Engineer: The target is a DUF4288 domain-containing protein from Neptunomonas, possibly just one domain of it, and the binder is an antibody Fv.

Target: MNSLYRYLHVIAYQEQEGLPSVVKVSSADHSYEDAGTNVTCTASRYEFSDGAIICCTEESDDDENDALCAEYWLTYRVLEHPENVIEPAMKQFTNRCQQAFWLKMQAVSR

Starting design: VH: EVQLQQSGAELVKPGASVKLSCTASGFSIKHPDFHWVKQRPEQGLEWIGRIDPLFGDIRYDPKFQGKATITADTSSNSAYLQVSSLTSEDTAVYYCARARYSGKPLLYWGQGTSVTVSS VL: DIQMTQTTSSLSASLGDRVTISCRASQDVEYNLNWYQQKPDGTVKLLIYYANNLHSGVPSRFSGSGSGTDYSLTISNLEQEDVATYFCQQLEEEIGTFGGGTKLEIK

A model of the two together, with the target as the first chain:
């Protein structure tokens, strides 16, 4: 029941019937310099109607690569579980294409 | 230059506690995850846990729950590992390591701190 | 917990050889698998991340492959500096479990 997919689907495609809804979103820019490289970082905190709290961190180097599947780290981490534990508690993608594909494949197996 | 400078070797008695430090230079410890790894003599690497200072999130391998305590102090740009109730099984080299991207590979490693527990 | 198994604990090979080091996870880790090199002096560095991405500055003779539960590190054209112990690590479920390591020696 408490698959991480269900929550990520709500984050990506908004509200769906039978899924927990997002009740609060807060985002912050946490970009930093790392050994002379600028790392663009956005951290978003999603609070869900069932008490789940999920963080999404989006990180990339400061370069000009606009390729659709360019390296772009997305990390989802469960900060607070609802009554029923969410599994997996963390999911990572190395680019936006991997995320989109994963969400599509999870929808088919639903 | 990114460096993780770890505290010096420790010789401690059974039953005591030890607190190891890892000081970062070339980056702030506020963002990337800091990890601690144990290696007993002639053994492999054991992941102890990590701290994400950004979200105040700390995670331990269940094997080390209650044995290890990980903290960070952003004012000194340092992470710490406390190992309590020391036994001969705690004799090891302890590494700190840092992921560049949250939850990612351990890109930068400290030099290790040797802890010897002797009776 | 996810268990990581490197069944070969020690491997001996000649300069110029191609060697493959295997790593098996107890469950699907969805490419969240890294490879590290630990030199005899204890120095550890990242080689491969996310199963098959070569970390910047790592020689191209290193490569990673695999999916699901089975992953491999391949070293082609073995050099003396490759004497080390090689560890896989998974980070799929917030616990960064390491394999037992494979010690590589050159004959």
């Amino acid at each position: 029941m408490n698959s991480l997919y269900r929550y990520l689907h709500v984050i990506a495609y908004q509200e769906q019937e039978g899924l927990p809804s997002v009740v609060k979103v807060s985002s912050a820019d946490h970009s930093y310099e790392d050994a002379g490289t600028n790392v663009t970082c956005t951290a978003s905190r999603y609070e869900f109607s069932d008490g789940a709290i999920i963080c999404c961190t989006e990180e990339s180097d400061d370069d000009e690569n606009d390729a659709l599947c360019a390296e772009y780290w997305l990390t989802y981490r469960v900060l607070e579980h609802p009554e029923n534990v969410i599994e997996p508690a963390m999911k990572q993608f190395t680019n936006r294409c991997q995320q989109a594909f994963w969400l599509k494949m999870q929808a088919v197996s639903r | 230059e990114v460096q993780l400078q770890q505290s010096g070797a420790e010789l401690v008695k059974p039953g005591a506690s030890v607190k190891l430090s890892c000081t970062a230079s070339g980056f702030s410890i506020k963002h990337p995850d800091f990890h601690w790894v144990k290696q007993r003599p002639e053994q492999g690497l054991e992941w102890i846990g990590r701290i994400d200072p950004l979200f105040g999130d700390i995670r331990y391998d269940p094997k080390f729950q209650g044995k290890a305590t990980i903290t960070a102090d952003t004012s000194s740009n340092s992470a710490y590992l406390q190992v309590s109730s020391l036994t001969s099984e705690d004799t090891a080299v302890y590494y700190c390591a840092r992921a560049r991207y949250s939850g990612k590979p351990l890109l930068y490693w400290g030099q290790g701190t040797s802890v010897t527990v002797s009776s | 917990d996810i268990q990581m198994t490197q069944t070969t604990s020690s491997l001996s090979a000649s300069l110029g050889d191609r060697v493959t080091i295997s790593c098996r996870a107890s469950q699907d880790v969805e490419y969240n698998l890294n490879w590290y090199q630990q030199k005899p002096d204890g120095t550890v560095k990242l080689l491969i991340y996310y199963a098959n991405n070569l970390h910047s500055g790592v020689p191209s003779r290193f490569s990673g492959s695999g999916s699901g539960t089975d992953y491999s590190l391949t070293i082609s054209n073995l050099e003396q500096e490759d004497v080390a112990t090689y560890f896989c690590q998974q980070l799929e479920e917030e616990i960064g479990t390491f394999g037992g390591g494979t010690k590589l020696e050159i004959k």

Where is the site?

Analyst: Mostly on the target's strands and adjoining loops, where aromatic Y32 and W73 lie among acidic D34, E59 and D61 and basic R77 and K91. Every structure and outcome here is computed, not measured. Numbering is sequential along each chain. Binder residues carry HC or LC, for heavy or light chain; the others are the target's.

Engineer: Each step is compared with the best design so far, the reference. Does LC E94→D weaken predicted binding?

Analyst: No, it strengthens it, and becomes the reference. In CDR-L3, glutamate rests against A89 and M90. Aspartate keeps M90 and forms a salt bridge with R77, so the shorter acid probably places its charge better.

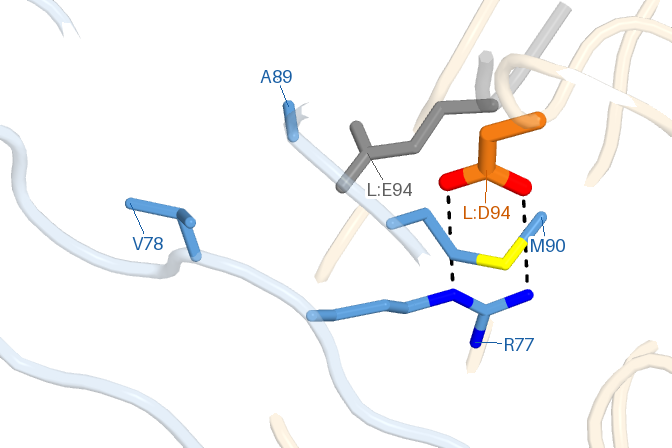
LC E94→D near R77, A89 and M90, with the old side chain gray, the new one orange and target residues blue. Throughout, dashed lines are the polar contacts of just the one model drawn; the text goes by what most predictions agree on, which may be fewer bonds.

Engineer: Does the LC Y49→N variant outperform the reference?

Analyst: No, it is predicted to underperform badly. This framework tyrosine hydrogen-bonds to E71 and lies against W73. Asparagine, apparently too short, does neither, and the heavy chain also loses its contacts with A35.

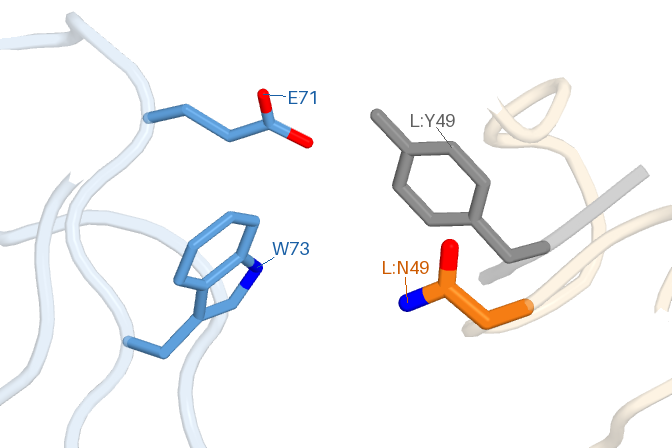
LC Y49→N with E71 and W73.

Engineer: True or false: LC N32→W would bind better than the reference.

Analyst: True, far better in the predictions, and it is carried forward. This CDR-L1 position trades a hydrogen bond to Q92 for contact across W73, Q92, F93 and T94. The broad indole ring likely buries surface that asparagine leaves exposed.

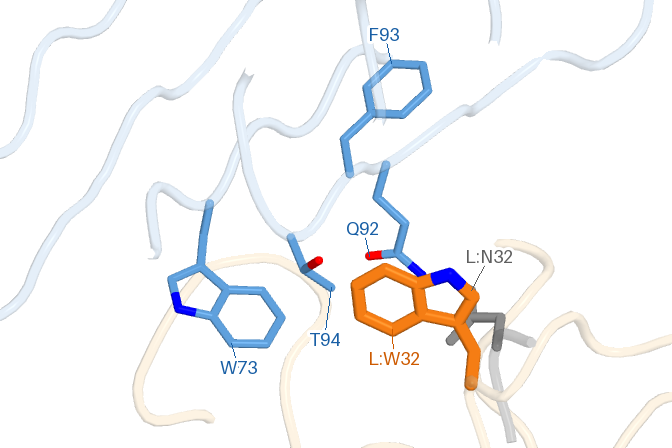
LC N32→W with W73, Q92, F93 and T94.

Engineer: Tell me whether HC D52→N/Y101→N improves affinity.

Analyst: No, predicted affinity drops. Neutralizing HC D52 in CDR-H2 removes a salt bridge to R77. In CDR-H3, HC N101 hydrogen-bonds to E59 but gives up the tyrosine's contacts with V39, W73 and D61. Either loss could be responsible.

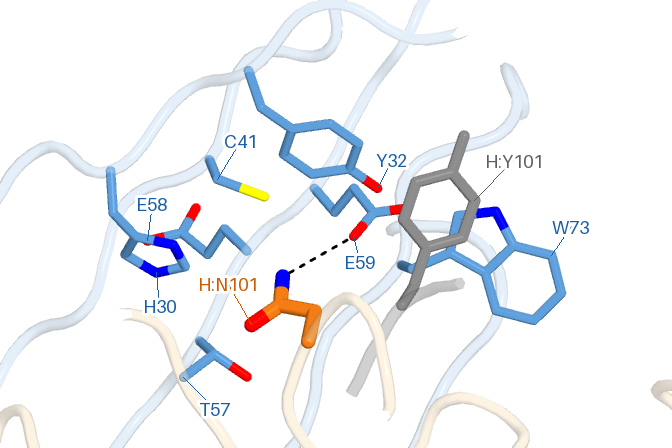
HC Y101→N with T57, E59 and W73.

Engineer: Does HC K104→N weaken binding?

Analyst: Yes, the model says it does. The CDR-H3 lysine has no lasting contact here, while asparagine gains a hydrogen bond to Q92 and LC L91 loses its backbone bond to that residue. This exchange doesn't clearly explain the drop.

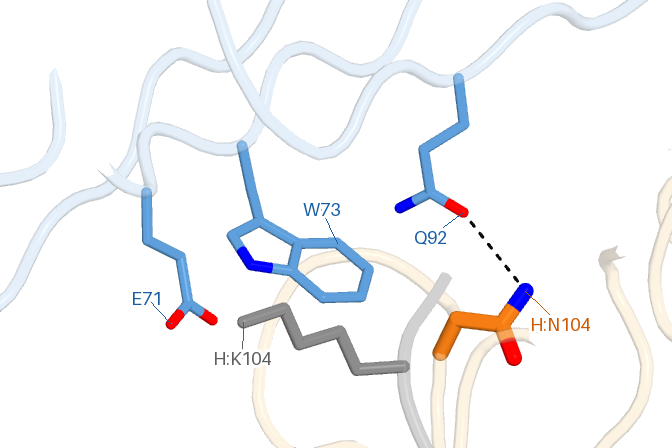
HC K104→N with E71, W73 and Q92.

Engineer: Does HC P32→F/R100→S outperform the reference?

Analyst: Yes, it is predicted to, and both edits are kept. In CDR-H1, phenylalanine retains proline's contact with Y32 and extends to D34. Serine in CDR-H3 gives up arginine's salt bridges to D34 and D61, while HC K104 gains one to E59. Better packing may offset the lost charge pairs, but neither edit can be credited alone.

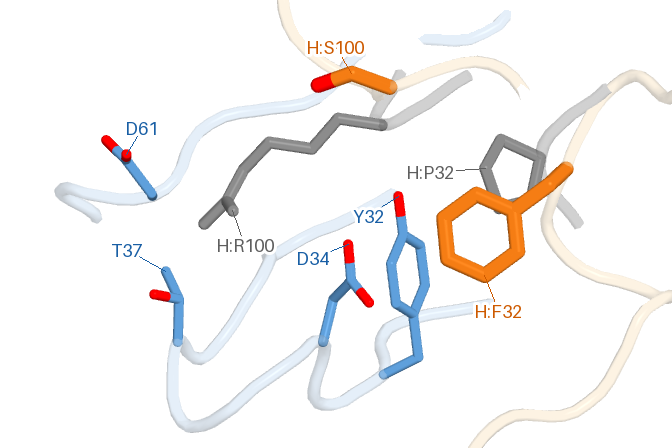
HC P32→F/R100→S with Y32, D34, T37 and D61.

Engineer: True or false: HC R98→N/K104→R would beat the reference.

Analyst: False, it is expected to fall far short. Asparagine loses the CDR-H3 salt bridge to D34. HC R104, though still positive, loses lysine's bridge to E59 and contact with T75, and only grazes W73. The two effects can't be separated.

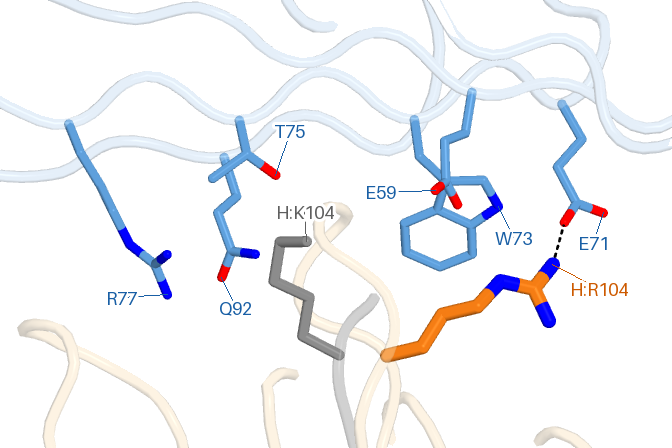
HC K104→R with E59, W73 and T75.

Engineer: Does HC H31→Y improve affinity?

Analyst: No, predicted affinity drops sharply. The CDR-H1 histidine hydrogen-bonds to the backbone of H30 and leans on Y32. Tyrosine touches H30 without that bond, and neighboring HC F32 loses D34. The longer ring probably fits this spot poorly.

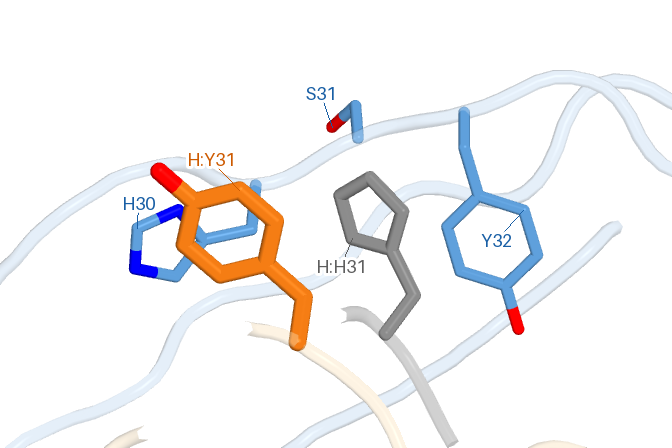
HC H31→Y with H30, S31 and Y32.

Engineer: Does LC W32→V weaken binding?

Analyst: Yes, modelled binding weakens. Valine holds none of tryptophan's contacts with W73, Q92, F93 and T94. Together with the asparagine result, this suggests the position needs a large surface, and that hydrophobicity alone is insufficient.

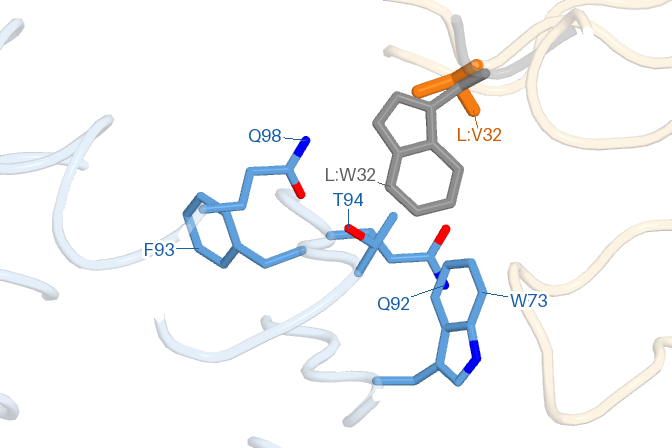
LC W32→V with W73, Q92, F93 and T94.

Engineer: Does LC Y50→D outperform the reference?

Analyst: No, it underperforms in the predictions. This CDR-L2 tyrosine covers T94 and hydrogen-bonds to Q98, in a helix. Aspartate merely brushes T94, presumably lacking the reach. A new salt bridge from LC E92 to K91 doesn't compensate.

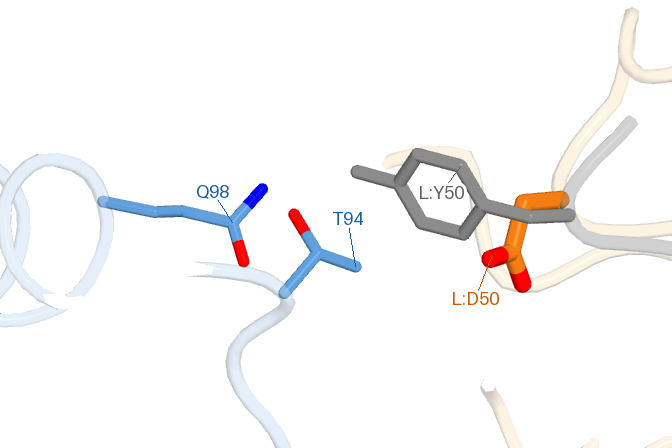
LC Y50→D with T94 and Q98.

Engineer: True or false: HC S102→W would bind better than the reference.

Analyst: False, they are predicted to tie. Serine and tryptophan both touch W73 from CDR-H3. The larger ring finds no new partner, and LC Y49 loses its contact with W73.

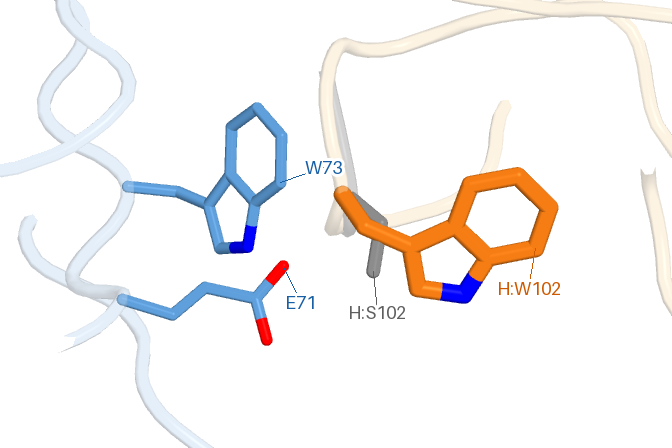
HC S102→W with E71 and W73.

Engineer: Tell me whether HC S102→A improves affinity.

Analyst: No, computed affinity is steady, so serine stays. Alanine touches W73 too, suggesting that neither the hydroxyl nor extra bulk matters much here.

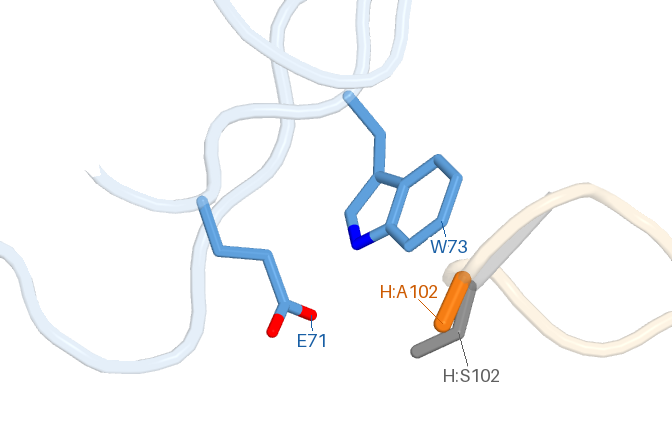
HC S102→A with E71 and W73.

Engineer: Does LC L91→M weaken binding?

Analyst: No, predicted binding looks unaffected. Leucine and methionine both only skim M90 and Q92 from CDR-L3, so exchanging these similar hydrophobic side chains alters little.

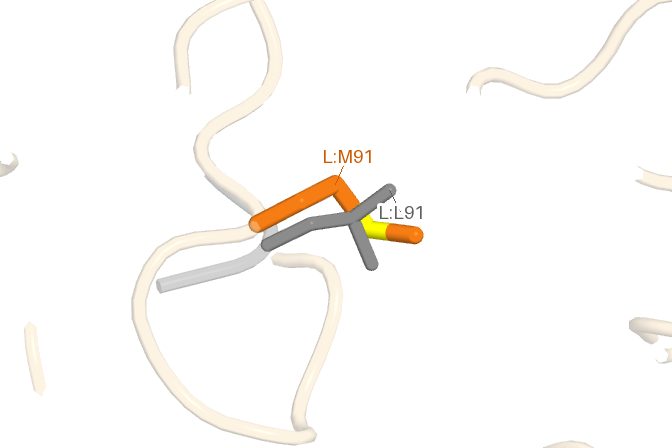
LC L91→M, with no target residue close enough to be drawn.

Engineer: Does LC Y49→E outperform the reference?

Analyst: No, they perform alike in the model, although glutamate loses the contact with W73. Asparagine was costly here, but in an earlier reference where the tyrosine also bonded to E71. With that bond now absent and LC W32 in place, the position may matter less.

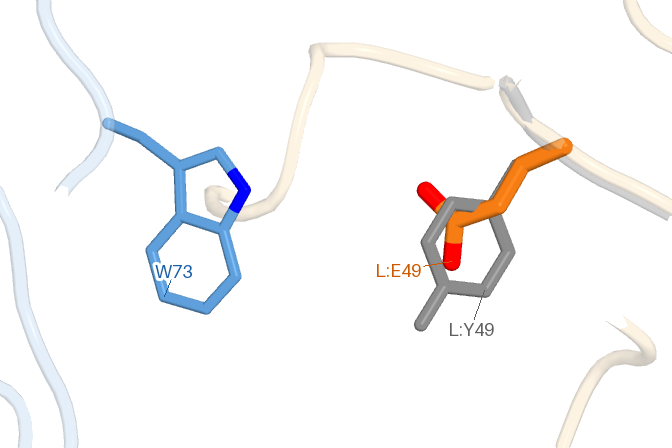
LC Y49→E with W73.

Engineer: True or false: HC D33→W would beat the reference.

Analyst: False, it is predicted to bind far worse. In CDR-H1, a salt bridge to R77 becomes simple contact with it. HC D57 picks up a bridge to R77, yet that doesn't rescue the design. The position seems to need a compact acid.

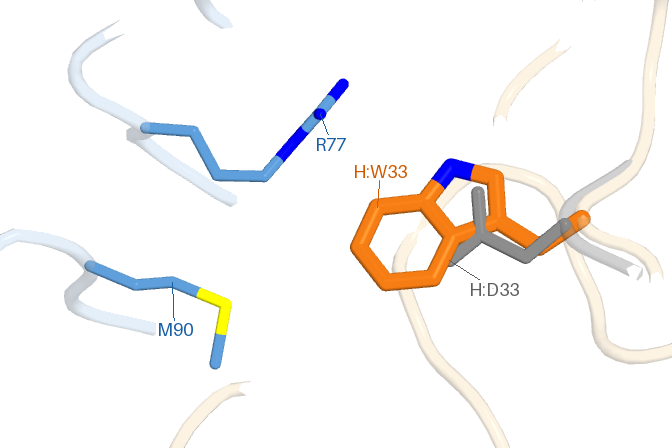
HC D33→W with R77 and M90.

Engineer: Does LC L91→A improve affinity?

Analyst: No, predicted affinity holds steady. Alanine has the same faint contact with M90 and Q92 as leucine and methionine, so this side chain probably contributes little.

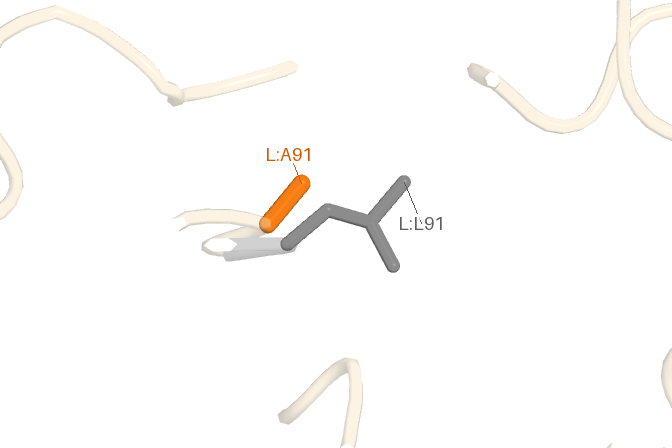
LC L91→A, with no target residue near enough to show.

Engineer: Does HC R50→W/K104→Q weaken binding?

Analyst: Yes, greatly, in the predictions. In CDR-H2, tryptophan still touches R77 and removes a positive charge beside it, which might seem helpful. But LC D94 loses its bridge to R77, and HC Q104 abandons E59 and T75, only skirting Q92. Either edit could be to blame.

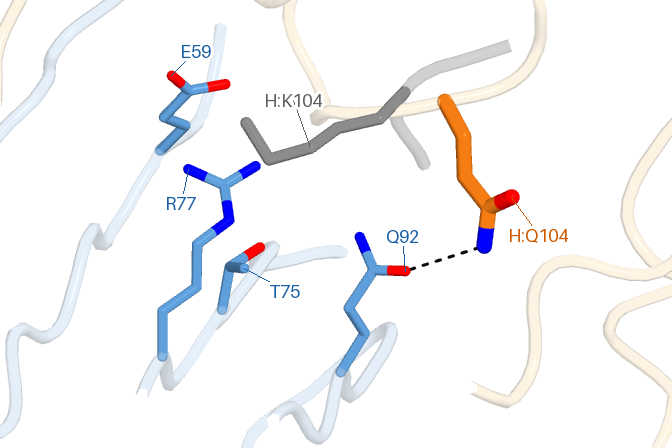
HC K104→Q with E59, T75, R77 and Q92.

Engineer: Which design is best overall?

Analyst: The one carrying LC E94→D/N32→W and HC P32→F/R100→S. It is predicted to bind far better than the start, with a confidently modelled interface.

Final design: VH: EVQLQQSGAELVKPGASVKLSCTASGFSIKHFDFHWVKQRPEQGLEWIGRIDPLFGDIRYDPKFQGKATITADTSSNSAYLQVSSLTSEDTAVYYCARASYSGKPLLYWGQGTSVTVSS VL: DIQMTQTTSSLSASLGDRVTISCRASQDVEYWLNWYQQKPDGTVKLLIYYANNLHSGVPSRFSGSGSGTDYSLTISNLEQEDVATYFCQQLEEDIGTFGGGTKLEIK

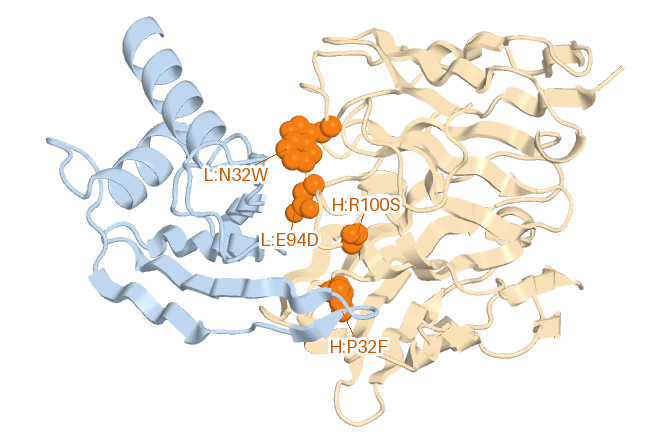
The whole final complex, with the target pale blue, the binder pale orange and side chains that differ from the start as orange spheres.

Engineer: What does this target want from a binder?

Analyst: The predictions favor short acids around R77, at HC D33, HC D52 and LC D94. They also favor broad aromatics: LC W32 across W73 and Q92 to T94, LC Y50 at T94 and Q98, and HC Y101 over V39, E59 and W73. HC H31 suits the backbone of H30, with HC F32 alongside at Y32 and D34. HC R98 and HC K104 supply positive partners for D34 and E59. Support for HC F32, HC D52, HC R98 and HC Y101 comes only from paired edits.

HC S102 and LC L91 tolerate the replacements tried, while LC Y49 appears to depend on context. The predictions argue against shrinking LC W32 or LC Y50, putting bulky rings at HC H31 or HC D33, and replacing HC K104.